The target is the TRAM domain of the ribosomal protein uS12 methylthiotransferase RimO from Protochlamydia amoebophila.

Target sequence: KKMIGKKIAVVVEGYHPETELLMIGRHTGQCPDIDGQVLINDGRKVKAFGEIYTVEITDVADYDLVGHVI

Starting nanobody (VHH), numbered sequentially along the chain: QVQLQESGGGLVQAGGSLRLSCAASGRTSSIYVMGWFRQAPGKEREFVTAINVGYGYTNYADSVKGRFTISRDNAKNTAYLQMNSLKPEDTAVYYCAGFGLGSSSSPRDWRYWGQGTQVTVSS

Backbone model:
């Protein structure tokens, strides 16, 4: 919950394997309580996979962060 | 928790049209993509189309491109599937599905499913 609203650095790795309408990445910062992927529900600004983007976090689950590239 | 309810199925002549609705209720903010799948007798369930709830991006299976259109009414939390130029091969039970966040016991996937609505296209 405390991550909502934060802007973090994320390596955008590609499209979600179950639906191409989402992208996935992993954060590069210190998030020891979060062991999952970052789900990107708006990746319109992503130009290349494998690069770092700033993602604003909008939702949190057990293992996952959800956000959009800003 | 989220509940999905399909409606609008029925019997239609080949070349005709139907519009399916999928109303989402409950904790709908946990749904990131809404979609439609279908399963014909003796076949595996197949993807038909999906829409990103927040930003409206869509995709379609090749077999329905140009004939089917997905849309969403954000105020009603309802997705629609407009099916035009229907063929007998479109006959199936159509399932609405919602893509949700992962949890410790459920991976990120198409977690939410309706009970299905039958579409029958007669020749």
């Amino acid at each position: 919950k405390k991550m909502i609203g934060k802007k973090i650095a994320v390596v955008v790795e590609g499209y979600h394997p179950e639906t191409e309408l989402l992208m996935i990445g992993r954060h590069t910062g210190q998030c020891p309580d979060i062991d999952g992927q970052v789900l990107i529900n708006d990746g319109r600004k992503v130009k290349a996979f494998g690069e770092i983007y700033t993602v604003e976090i909008t939702d949190v689950a057990d293992y996952d962060l959800v956000g959009h590239v800003i | 928790q989220v509940q999905l309810q399909e409606s609008g199925g029925g019997l239609v002549q080949a070349g005709g049209s139907l519009r399916l609705s999928c109303a989402a209720s409950g904790r709908t903010s946990s749904i990131y993509v809404m979609g439609w799948f279908r399963q014909a007798p003796g076949k595996e369930r197949e993807f038909v189309t999906a829409i990103n709830v927040g930003y409206g991006y869509t995709n379609y299976a090749d077999s329905v491109k140009g004939r089917f259109t997905i849309s969403r009414d954000n105020a009603k939390n309802t997705a629609y599937l407009q099916m035009n130029s229907l063929k007998p091969e479109d006959t199936a039970v159509y399932y609405c599905a919602g893509f949700g966040l992962g949890s410790s016991s459920s991976p990120r996937d198409w977690r939410y499913w309706g009970q299905g609505t039958q579409v029958t296209v007669s020749s």

All structures and mutational effects described here are computational predictions, not measurements.

The first mutant, Y55K+R108F+W110K, is predicted to impair binding. In the starting nanobody, Y55 of CDR2 rests against target N41 and D42. In CDR3, R108 forms a salt bridge with target D64 and a hydrogen bond with target Q37, while W110 hydrogen-bonds to the backbone of target E18. The mutant cannot be placed reliably, and the loss cannot be assigned to any one mutation. The starting design remains the parent sequence, on which the next mutant is built.

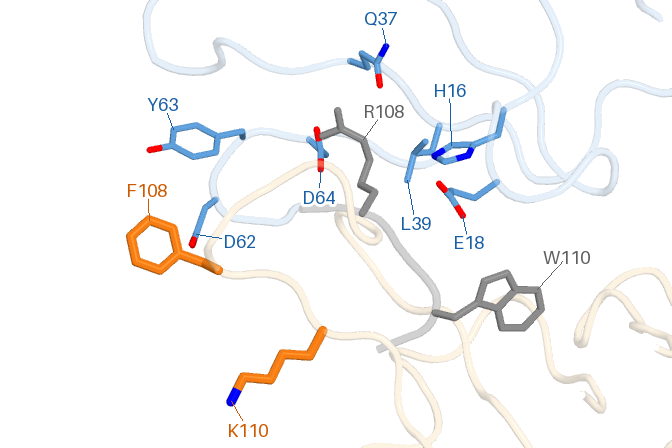
R108F and W110K are overlaid on the parent pose, with old side chains in gray, new ones in orange and target residues, including E18, Q37 and D64, in blue. In every panel, a dashed line is a polar contact in that particular model; the text counts only contacts that most of the models share.

With Y32R+Y55F+F99T, predicted binding is weaker. Binder Y32 in CDR1 ordinarily hydrogen-bonds to target D59 and touches V66, and F99 in CDR3 covers target H16, E18, T19 and L22. Replacing both rings with polar side chains may cost nonpolar contact, although the mutant's pose is too uncertain to confirm this.

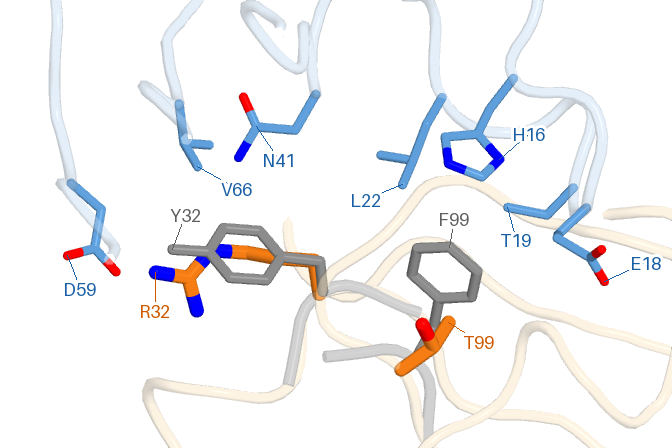
Y32R and F99T are overlaid on the parent pose beside target H16, T19, L22, D59 and V66.

Y55Q+S104M+R108F leaves predicted binding about the same and is not retained. Binder Q55 contacts target D42 and hydrogen-bonds to R44, while binder Y57 loses its bond to D42. In CDR3, M104 gives up the serine's contacts with target D62 and Y63. F108 exchanges the salt bridge for packing against target L39, D64 and V66 and a backbone hydrogen bond to H16, which may offset the losses.

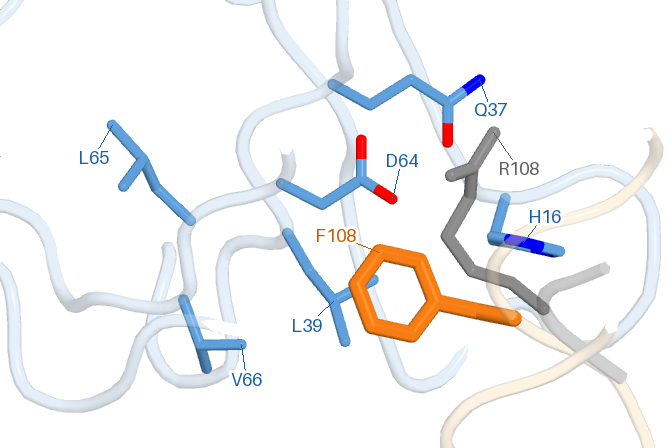
R108F is shown with target H16, Q37, L39, D64 and V66.

Y55S is computed to be roughly neutral, and the parent sequence stays. The serine touches target R44 instead of N41 and D42. Binder Y57 loses its hydrogen bonds to target D42 and R44, and binder R108 its bond to Q37, but binder L101, S106 and P107 gain contacts with target D59, D64 and L39, respectively. The ring at position 55 thus appears dispensable.

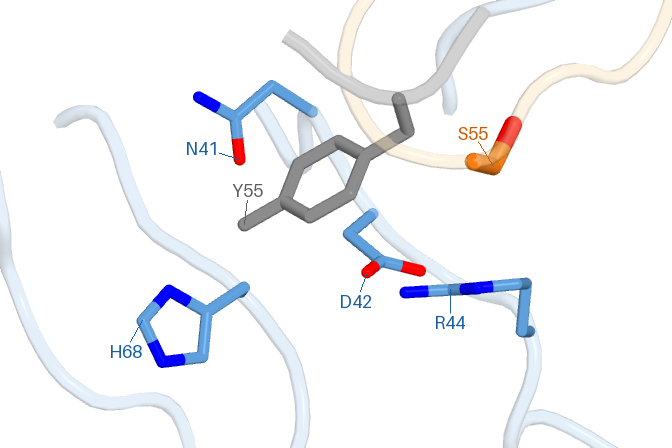
Y55S is shown with target N41, D42 and R44.

Y32T gives a predicted loss. No dependable pose emerges, but threonine is probably too short to reach target D59 with its hydroxyl while also lying against V66, as the tyrosine does. This single mutation points to a real contribution from binder Y32 in the modelled complex.

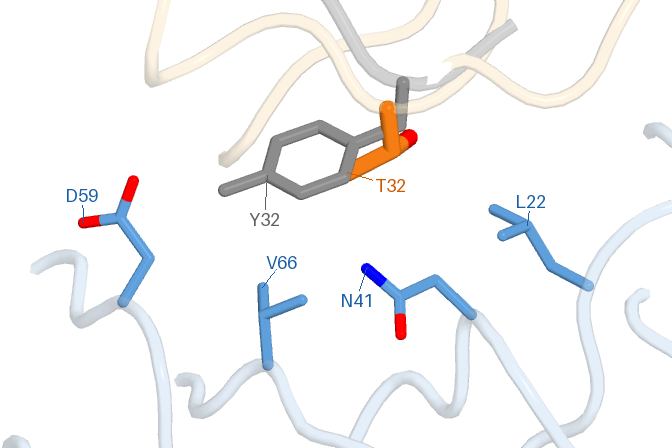
Y32T is shown with target L22, N41, D59 and V66.

The S104Y mutant is expected to be a weaker binder. In the parent sequence, S104 sits against target Y63 and hydrogen-bonds through its backbone to target D62. The mutant's placement is uncertain. Since flexible methionine is tolerated here in combination, the difficulty may lie in accommodating a rigid ring.

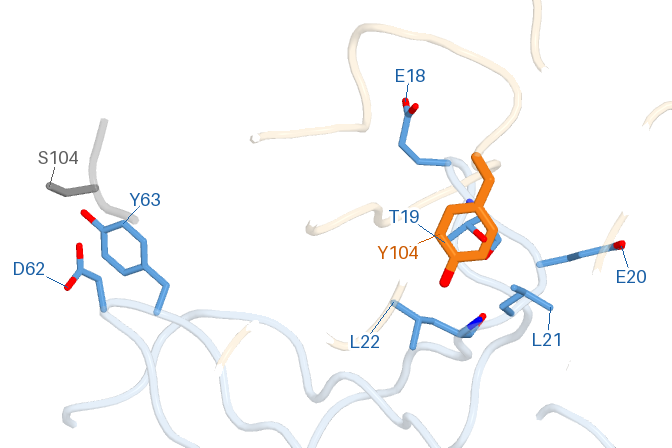
S104Y is overlaid on the parent pose, with target residues including D62 and Y63.

N52K, in CDR2, is predicted to improve binding. The asparagine hydrogen-bonds to the backbones of target L21 and N41. Lysine keeps the bond to the N41 backbone, adds one to its side chain, and lies along target L21, L22 and N41. Its length plausibly lets it cover the leucines while presenting an amine to N41. Elsewhere, binder Y32 gains contact with target L39, binder Y55 shifts from target N41 to R44, and binder Y57 loses its hydrogen bonds to target D42 and R44. This mutant becomes the parent sequence.

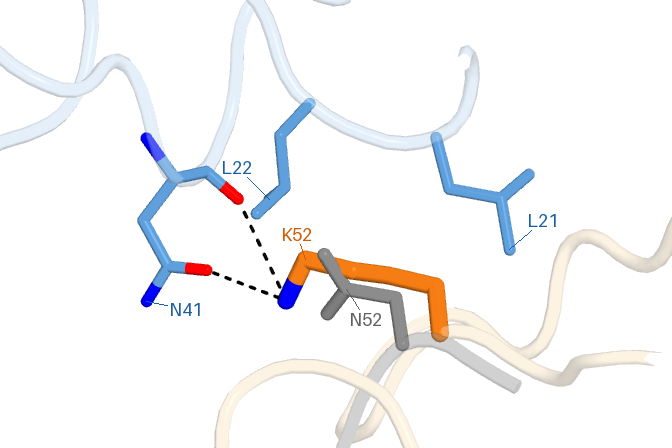
N52K is shown with target L21, L22 and N41.

Adding Y57R is computed to be favorable, and it too is carried forward. The tyrosine, now without its hydrogen bonds, only leans on target R44, whereas arginine lies against target L21. Its aliphatic stem may suit the leucine and its charge the generally acidic target surface, but no new salt bridge appears, so the contacts explain the gain only in part.

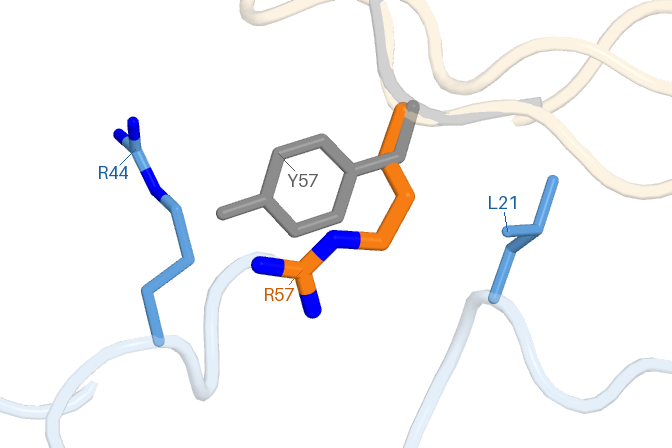
Y57R is shown with target L21 and R44.

On the N52K+Y57R parent sequence, R108Y makes no appreciable difference to predicted binding and is not kept. Tyrosine forfeits the salt bridge to target D64 but still touches D64 and L39, adding contacts with target H16 and V66 and a hydrogen bond to the L65 backbone. Broader aromatic packing seems to be an even trade for the charge pair.

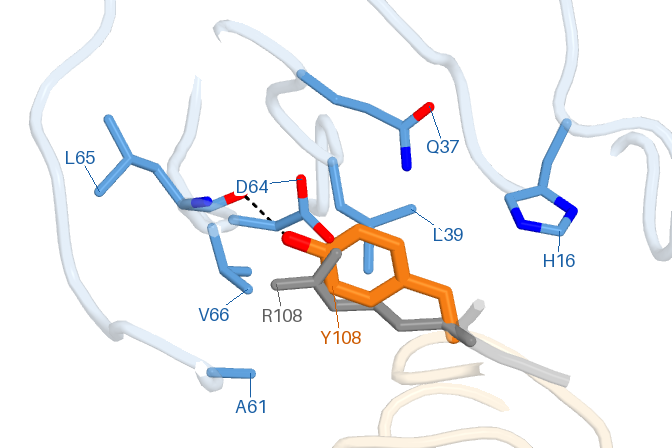
R108Y is shown with target H16, L39, D64, L65 and V66.

For R57Y+T58W+N59R, predicted binding is far weaker. In the parent CDR2, R57 contacts target L21, T58 only grazes it, and N59 hydrogen-bonds to target E20 while touching E20 and L21. The mutant has no reliable pose. Undoing the favorable Y57R probably contributes, and the bulkier residues at 58 and 59 may crowd this target loop.

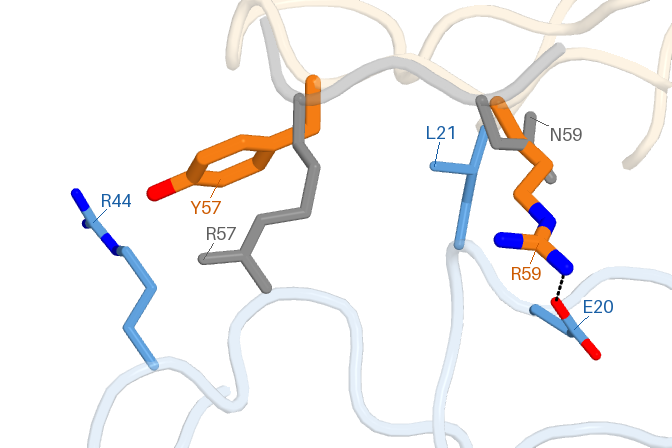
N59R and R57Y are shown with target E20, L21 and R44.

K52N+F99I+R108N produces a large predicted loss. Binder N52 returns to backbone hydrogen bonds with target L21 and N41, without the lysine's packing. I99 retains target T19 and L22 but not H16 or E18, and N108 makes no lasting contact where arginine engaged target L39 and D64. Binder W110 also loses its bond to the target E18 backbone. The interface thins in several places, so no single mutation can be blamed.

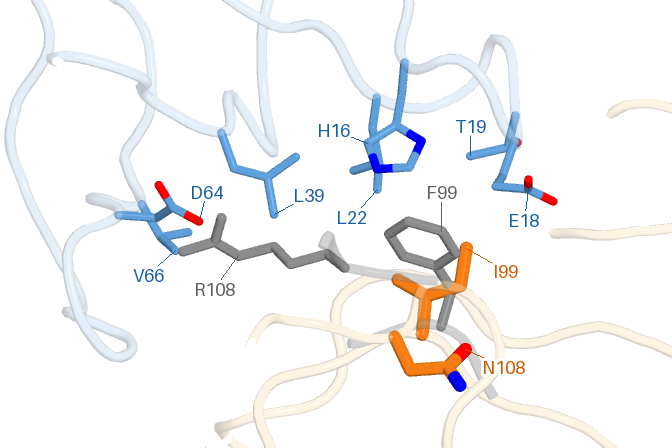
F99I and R108N are shown with target H16, E18, T19, L22, L39 and D64.

S105V, in CDR3, is computed to be strongly unfavorable. The serine makes only marginal contact with target D62, and the mutant cannot be positioned with confidence, so the contacts do not explain the effect. One possibility is that a β-branched side chain disturbs the conformation of the binder loop.

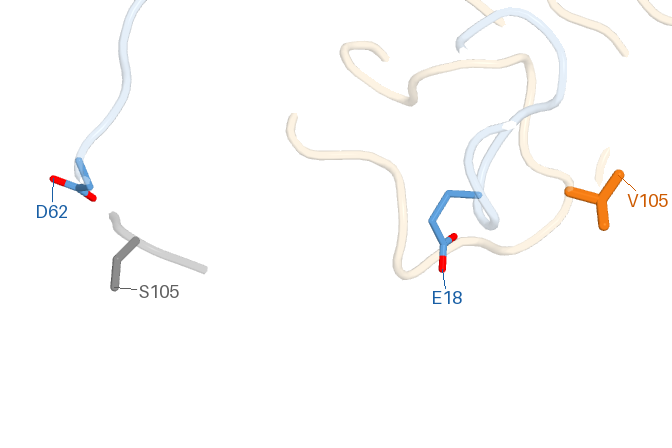
S105V is overlaid on the parent pose with target E18 and D62.

N59T+S103E+R108K is expected to bind about as well as the parent sequence, which is retained. Binder T59 preserves the hydrogen bond to target E20 and the contacts with E20 and L21, suggesting that another small polar residue can serve here. CDR3 position 103 has no persistent contact as either serine or glutamate. K108 only brushes target H16 and E18, a further sign that the salt bridge to D64 is not essential.

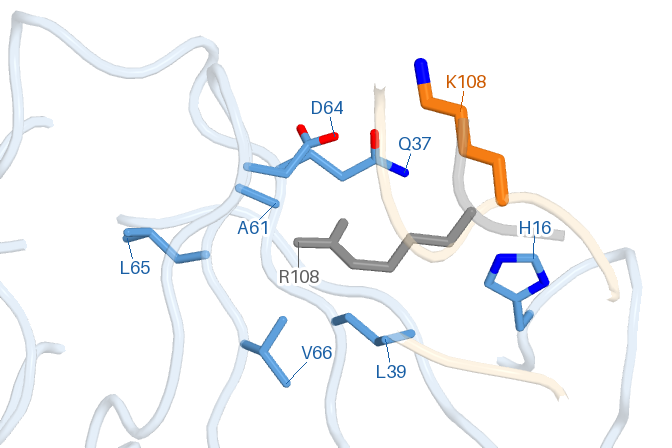
R108K is shown with target H16, L39 and D64.

K52N+S104R+W110F is predicted to impair binding greatly. Binder N52 still hydrogen-bonds to target N41 and the L21 backbone but lacks the lysine's packing against L22 and N41. R104, like the serine, scarcely reaches target D62. F110 touches target T19 but has no indole NH to donate to the E18 backbone, and binder L101 loses contact with target D59. The reversion at 52 probably accounts for part of the loss, given the earlier effect of N52K alone.

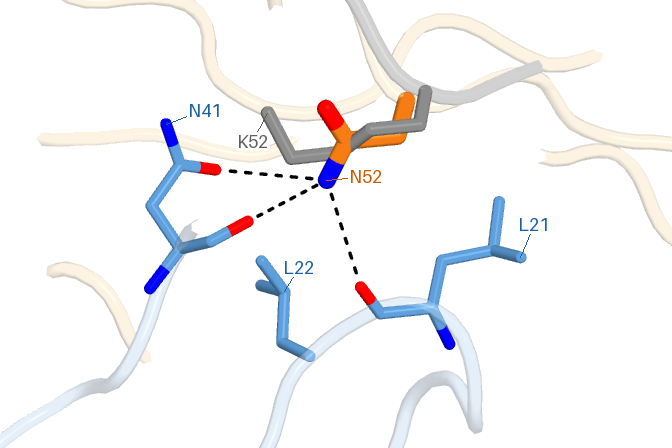
K52N is shown with target L21, L22 and N41.

With F99I+R108Y+D109R, predicted binding is stronger, and the mutant becomes the parent sequence. Binder I99 again keeps only target T19 and L22. Y108 gives up the salt bridge, settles against target I24, Q37 and L39, and hydrogen-bonds to the L39 backbone, a different placement from that of R108Y alone. R109 skims target H16 and E18, where the aspartate had no stable contact. Binder L101 spreads onto target V60, D64 and V66, although W110 loses its bond to the target E18 backbone. Because R108Y alone is neutral and F99I also occurs in a much weaker predicted binder, the gain may reflect a joint repacking of CDR3 against the target strands. The share due to D109R is not isolated.

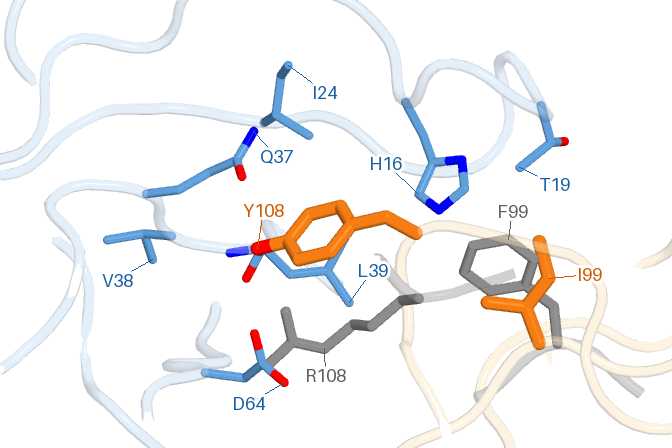
R108Y and F99I are shown with target T19, I24, Q37 and L39.

Y32W+N59L+Y108K is expected to be a much weaker binder than this parent sequence. Binder W32 keeps the packing against target L22, L39, N41 and V66 but loses the hydrogen bond to D59. Binder L59 likewise touches target E20 and L21 without bonding to E20. K108 forms a salt bridge with target D64 in place of the tyrosine's contacts, and binder L101 withdraws from target V60, D64 and V66. The charge pair apparently cannot make up for the combined losses.

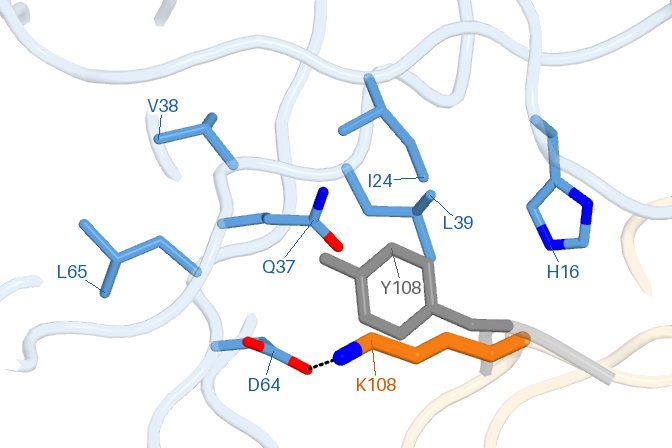
Y108K is shown with target I24, Q37, L39 and D64.

The best design overall is N52K+Y57R+F99I+R108Y+D109R. Its interface is modelled with confidence, and its predicted binding is far stronger than that of the starting nanobody.

Final sequence: QVQLQESGGGLVQAGGSLRLSCAASGRTSSIYVMGWFRQAPGKEREFVTAIKVGYGRTNYADSVKGRFTISRDNAKNTAYLQMNSLKPEDTAVYYCAGIGLGSSSSPYRWRYWGQGTQVTVSS

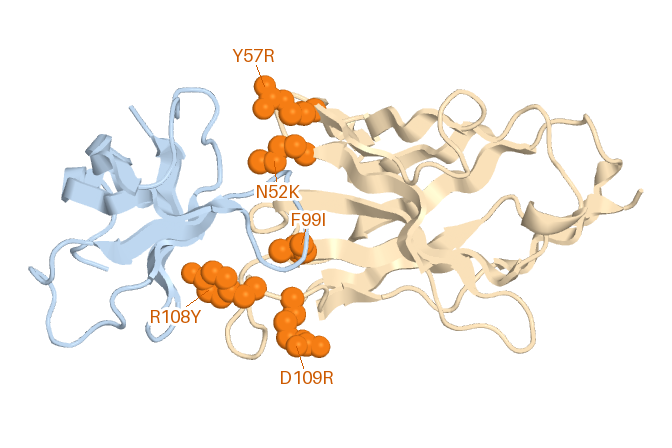
The final complex is shown with the target in pale blue, the binder in pale orange and the side chains that differ from the start as orange spheres.

The predictions favor a binder that combines nonpolar packing with well-placed hydrogen bonds. Around target L21, L22 and N41, they favor long, basic CDR2 side chains: K52 and R57 each give a predicted gain as single mutations. Binder position 59 appears to suit a small polar residue, asparagine or threonine, that bonds to target E20. In CDR1, tyrosine is preferred at 32, where it bonds to target D59 and covers L22, L39, N41 and V66, while binder V33 rests against target L21 and L22.

In CDR3, the favored arrangement has I99, Y108 and R109 together. It places hydrophobic I99 on target T19 and L22, aromatic Y108 on target I24, Q37 and L39, and binder L101 across target D59 to A61, D64 and V66, supported by binder P107 and W110. Position 55 tolerates smaller polar residues, at least in the starting background, and a salt bridge to target D64 is optional. The predictions argue against threonine at 32, a return to asparagine at 52, tyrosine at 104 and valine at 105. They also suggest caution in replacing W110 or putting arginine or leucine at 59, although those mutations appear only in combinations.